The starting design was a 122-residue nanobody directed at a head-tail adaptor protein from Pseudomonadota.

Target: MDYPEAGELDKRVRFRRVEHLPVAGGGLEASFPSEFDRWAKIVPVGTASYLAGMQTDRKITHRILVRYLEGVENDFEIVHRATVYRVERSAPLKGGRDFTVFEVEQLTNGS

Starting nanobody: EVQLQASGGGFVQPGGSLRLSCAASGADTSRWAAGWFRQAPGKEREFVSAISPGIRIRHYYADSVKGRFTISRDNSKNTVYLQMNSLRAEDTATYYCAWYKVLYSTRTEQYWGQGTQVTVSS

Numbering is sequential along each chain, not an antibody scheme. All structures and binding effects here were computed and would need experimental confirmation.

The binder's CDR3 lay across the target, with Tyr100 against the target's Gly26 to Leu28 and Ser105 hydrogen-bonded to its Arg16 and Glu77. Binder arginines in CDR1 and CDR2 formed salt bridges, while framework aromatics covered target residues Leu21, Pro22 and Gly26.

## Variant 1: S30R

My guess from the prediction was that S30R left binding unchanged. Neither serine nor arginine at this CDR1 position made a lasting contact, and binder Arg31 lost its hydrogen bond to the target's Val87 backbone. The starting sequence remained the working design.

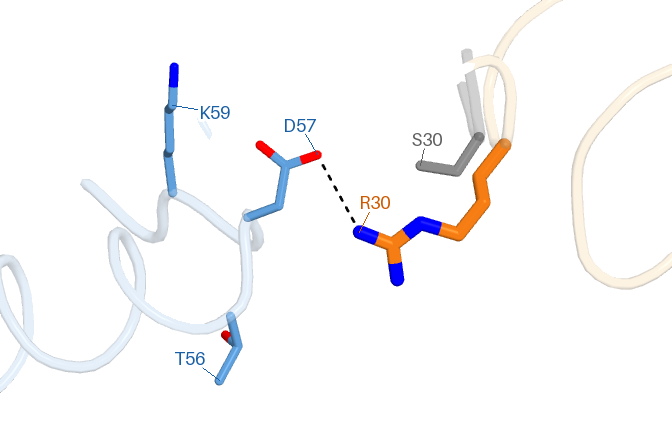
S30R near target Thr56, Asp57 and Lys59, with the old side chain gray, the new one orange and target residues blue. Dashes in these pictures mark polar contacts in a single prediction; the text follows the consensus of the predictions, so the two can differ.

## Variant 2: S105N

In the model, S105N made the binder less sticky, and it was dropped. Ser105 had hydrogen-bonded to target Arg16, His20 and Glu77 while nestling against Val18 and Phe32. The variant could not be placed reliably, so its contacts were unknown, but asparagine may have been too large for this site.

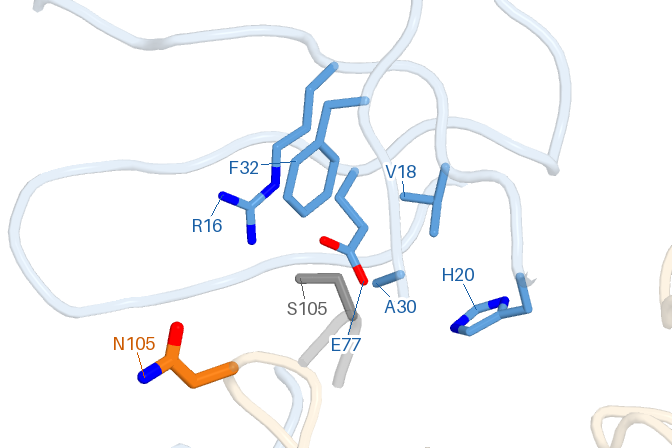
S105N laid onto the earlier pose, near target Arg16, His20 and Glu77.

## Variant 3: D28L, Y104G, R107T

According to the prediction, D28L with Y104G and R107T bound no differently from the working design. Binder position 28 stayed out of contact. Gly104 gave up the tyrosine's packing on target Val84 and Leu107 to Asn109, but made a backbone hydrogen bond to His20. Binder Thr107 only grazed the target. Both large CDR3 side chains looked dispensable, though nothing was kept.

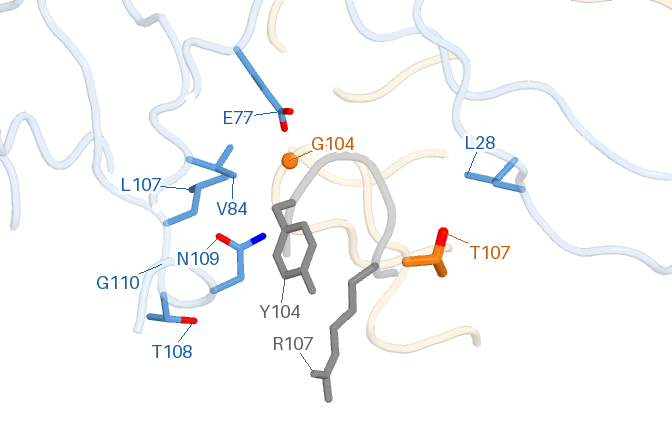
Y104G and R107T near target Leu28, Val84 and Leu107 to Gly110.

## Variant 4: G54H, I55T

G54H plus I55T gave a predicted better binder and became the working design. In CDR2, Gly54 had only brushed the target's Asn74, whereas histidine lay against Asn74 and Asp75 and hydrogen-bonded to the Asn74 backbone. Thr55 replaced isoleucine's nonpolar contact with hydrogen bonds to Asn74. Polar groups plausibly suited this polar loop, though neither mutation was tested alone.

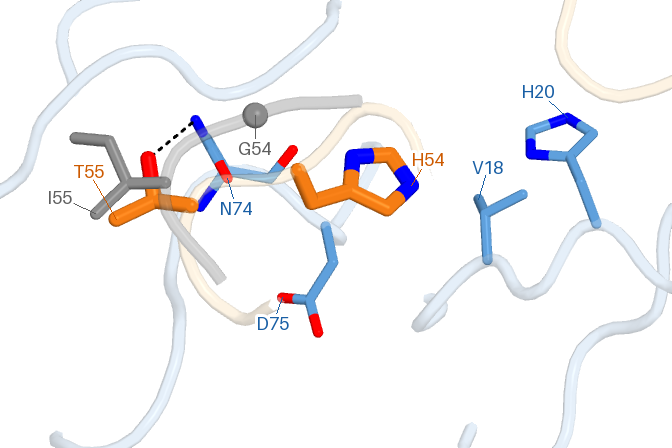
G54H and I55T beside target Asn74 and Asp75.

## Variant 5: T55I, Y100L

After T55I and Y100L, the binder was expected to bind far more loosely, so both were discarded. Ile55 kept the backbone hydrogen bond to target Asn74 but could not make the side-chain one. Leu100 touched target His20 and Leu28, abandoning the tyrosine's contacts with Gly26 and Gly27. Either loss could have contributed.

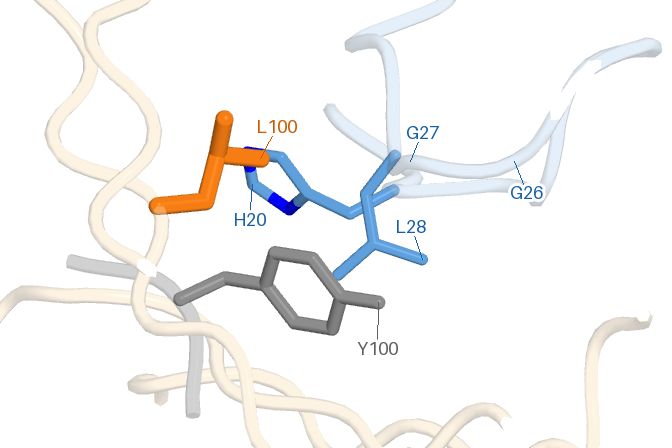
Y100L near target His20 and Gly26 to Leu28.

## Variant 6: A33I

The A33I variant was predicted to bind better and was carried forward. Alanine in CDR1 had scarcely reached the target's Leu28, while isoleucine rested on both Leu28 and His20. The larger hydrophobic side chain probably filled spare room, outweighing a few contacts lost elsewhere.

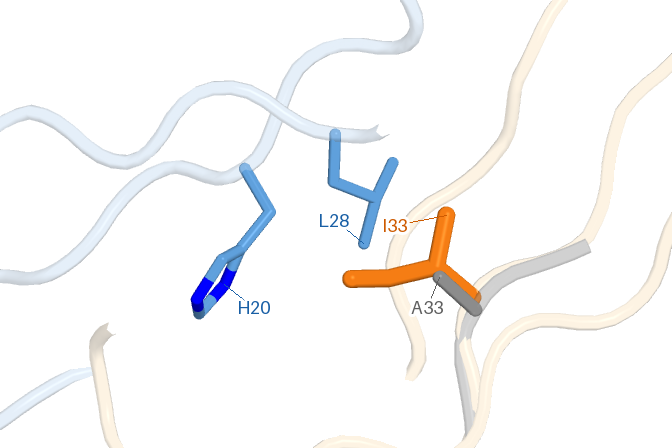
A33I beside target His20 and Leu28.

## Variant 7: L103I, T108L

My reading of the model was that L103I with T108L left binding unchanged, and neither was kept. Binder position 103 stayed at the fringe. Binder Leu108 added target His20 to the threonine's contact with Leu28, but Tyr100 lost packing on the target's Gly26 and Gly27, perhaps cancelling any gain.

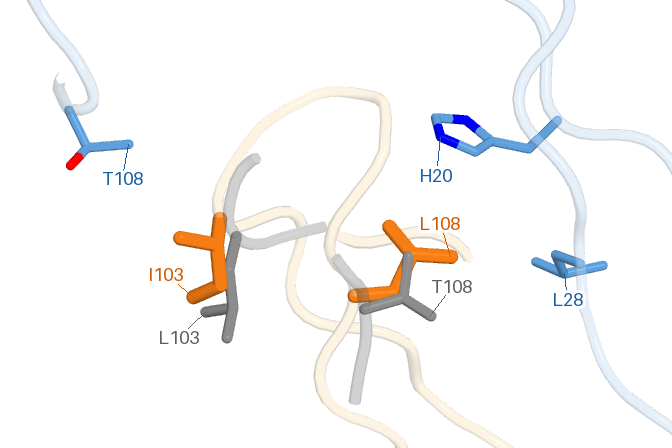
T108L and L103I near target His20, Leu28 and Thr108.

## Variant 8: Y100R, R107V

Y100R with R107V rendered the modelled binder far less sticky, and the pair was dropped. Arg100 hydrogen-bonded to the target's Leu28 backbone but lost the ring's contacts with Pro22, Gly26 and Gly27. Binder Val107 lost a hydrogen bond to target Asn109, and framework Arg45 and Trp112 let go of the target's glycine loop. A flexible, charged chain seemed a poor substitute for a flat ring.

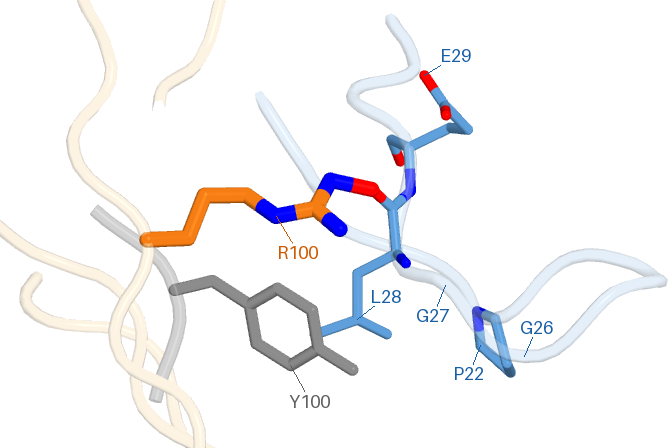
Y100R near target Pro22 and Gly26 to Glu29.

## Variant 9: R31Y, Y104F, S105F

The prediction had R31Y with Y104F and S105F binding worse than the working design, which stayed. Tyr31 traded a salt bridge with target Glu88 for hydrogen bonds to Glu88 and the target's Arg58. Phe104 kept most of the tyrosine's packing. Phe105 touched target Val84 and lost all the serine's hydrogen bonds, a plausible cost given S105N.

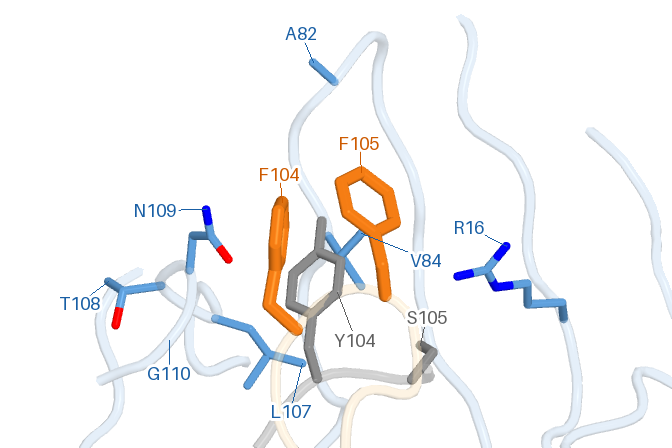
Y104F and S105F near target Arg16, Val84 and Leu107 to Gly110.

## Variant 10: D28T, S30R, Y104T

D28T, S30R and Y104T together made a better binder by prediction, and became the working design. Binder Thr28 and Arg30, both at previously idle positions, reached target Asp57, and Arg30 also formed a salt bridge with Glu88 despite lying near the target's Arg58. Thr104 kept only the contact with target Asn109.

S30R alone had not helped earlier. Removing the binder's Asp28 may have eased CDR1's approach to the acidic Asp57, but the mutations' shares could not be separated.

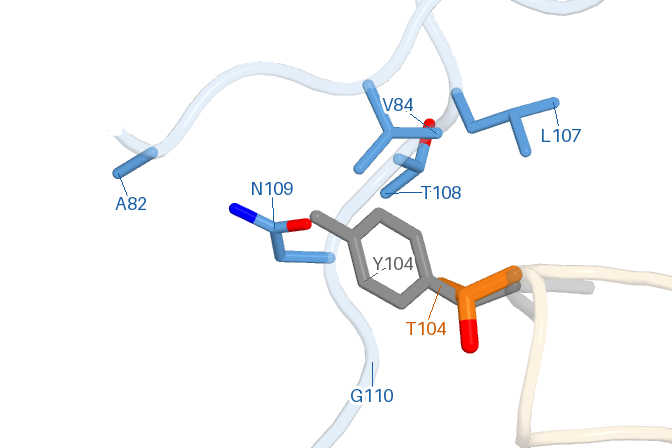
Y104T near target Val84 and Leu107 to Gly110.

## Variant 11: T28N, R30P, Y100K

With T28N, R30P and Y100K, computed binding became far looser, and none was kept. Binder Asn28 hardly reached target Asp57, and Pro30 lost all the arginine's contacts. Lys100 hydrogen-bonded to the target's Leu28 backbone but no longer covered Gly26 or Leu28. Two separate patches had been disrupted, so blame was unclear.

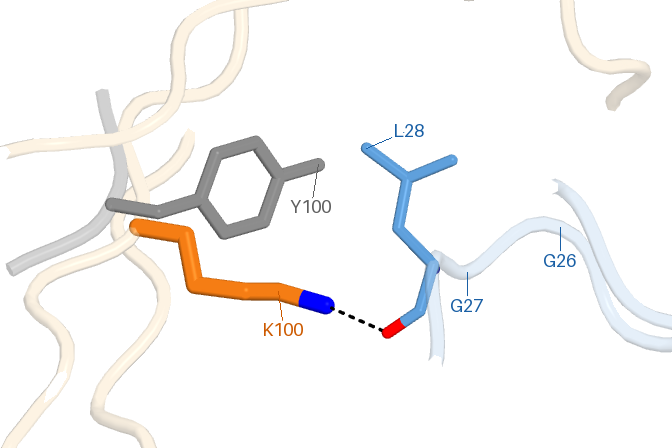
Y100K near target Gly26 to Leu28.

## Variant 12: I33H, T55S, R107L

The I33H, T55S and R107L variant was predicted to bind about as well, and was not adopted. His33 covered target His20 and Leu28 as isoleucine had. Ser55 preserved the hydrogen bonds to target Asn74 and added one to Glu73. Binder Leu107 lost the arginine's contact with target Gly110, with little apparent cost.

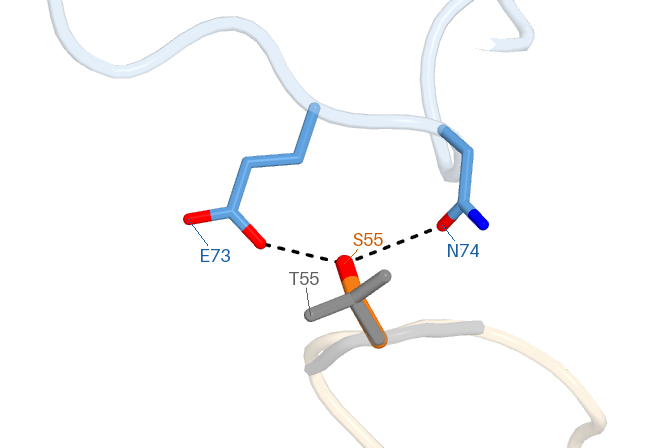
T55S beside target Glu73 and Asn74.

## Variant 13: T28P, R31Q

Going by the model, T28P with R31Q greatly weakened binding, so both were dropped. Binder Pro28 still touched target Asp57. Gln31 hydrogen-bonded to the Asp57 backbone but gave up the arginine's contacts with target Asn74 and Arg86 to Glu88. Binder Arg30 also lost its salt bridge to Glu88. Lost charge pairing was a likely cause, though proline may also have reshaped CDR1.

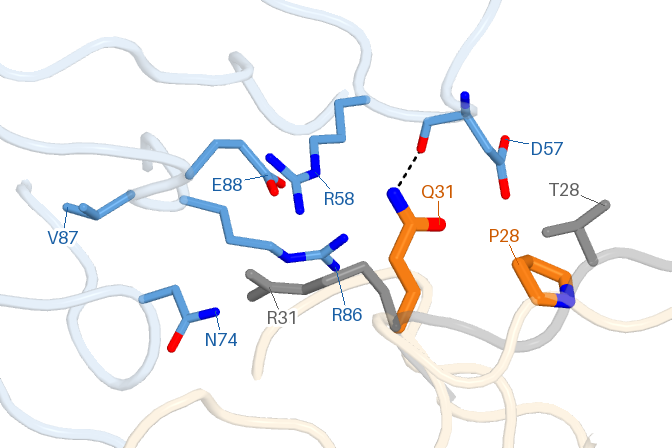
R31Q and T28P near target Asp57, Asn74 and Arg86 to Glu88.

## Variant 14: Y100F

Y100F left the modelled binder no more or less sticky, and tyrosine was retained. Phenylalanine lost the hydrogen bond to the target's Gly26 backbone but lay on Gly27 and Leu28. This single mutation suggested that the ring mattered more than the hydroxyl.

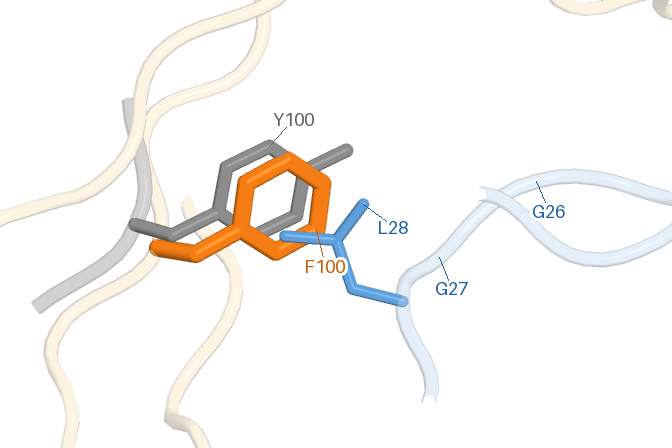
Y100F against target Gly26 to Leu28.

## Variant 15: R58Y, S105Y

According to the prediction, R58Y with S105Y bound worse than the working design, and was discarded. Binder Tyr58 hydrogen-bonded to target Arg17 and Asp75 but forfeited salt bridges with Glu19 and Asp75. Tyr105 lay on target Ala30 without the serine's hydrogen bonds, again suggesting little room for bulk there.

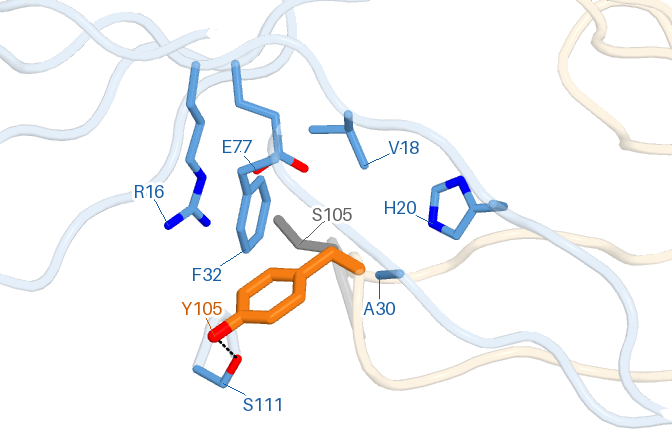
S105Y near target Arg16, Ala30 and Glu77.

## Variant 16: H54Y

H54Y in the binder was predicted to be on par with the working design, so histidine stayed. Both rings lay against target Asn74 and Asp75, suggesting that either could cover this surface.

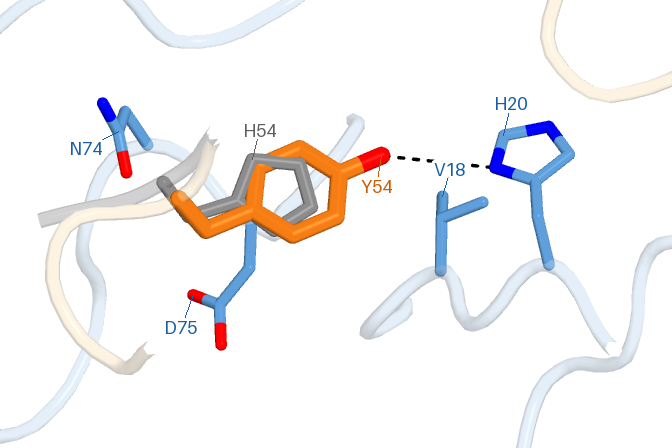
H54Y beside target Asn74 and Asp75.

## What the predictions favored

The best design was variant 10, carrying D28T, S30R, A33I, G54H, I55T and Y104T. It had a confidently modelled interface and was predicted to bind far better than the start.

Final nanobody: EVQLQASGGGFVQPGGSLRLSCAASGATTRRWIAGWFRQAPGKEREFVSAISPHTRIRHYYADSVKGRFTISRDNSKNTVYLQMNSLRAEDTATYYCAWYKVLTSTRTEQYWGQGTQVTVSS

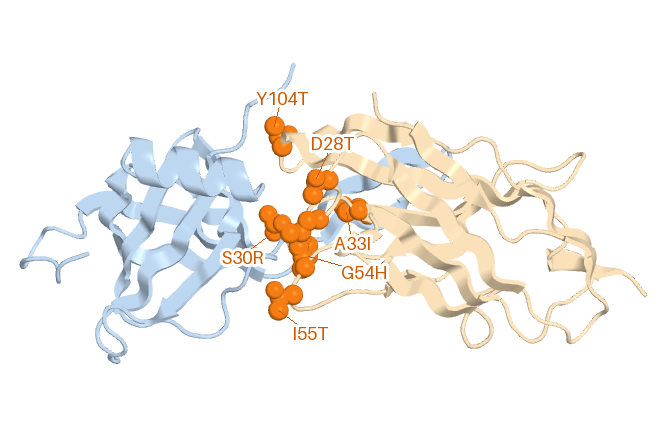
The final complex, with the target pale blue, the binder pale orange and the changed side chains as orange spheres.

The predictions favored an aromatic ring at binder position 100 over the target's Gly26 to Leu28, and the small, hydrogen-bonding Ser105 beside its Arg16 and Glu77. They favored isoleucine or histidine at binder position 33 against target His20 and Leu28. Facing the target's Asn74 loop, a ring at 54 paired well with a small hydroxyl side chain at 55.

Binder arginines at 30 and 31 suited target Glu88, and those at 56 and 58 met acidic residues around Asp75, although none was shown alone to be essential. Binder positions 104 and 107 appeared tolerant.

The changes to avoid were larger residues at binder position 105 and, on evidence from combined mutations, nonaromatic residues at 100 or loss of the arginines at 30, 31 and 58.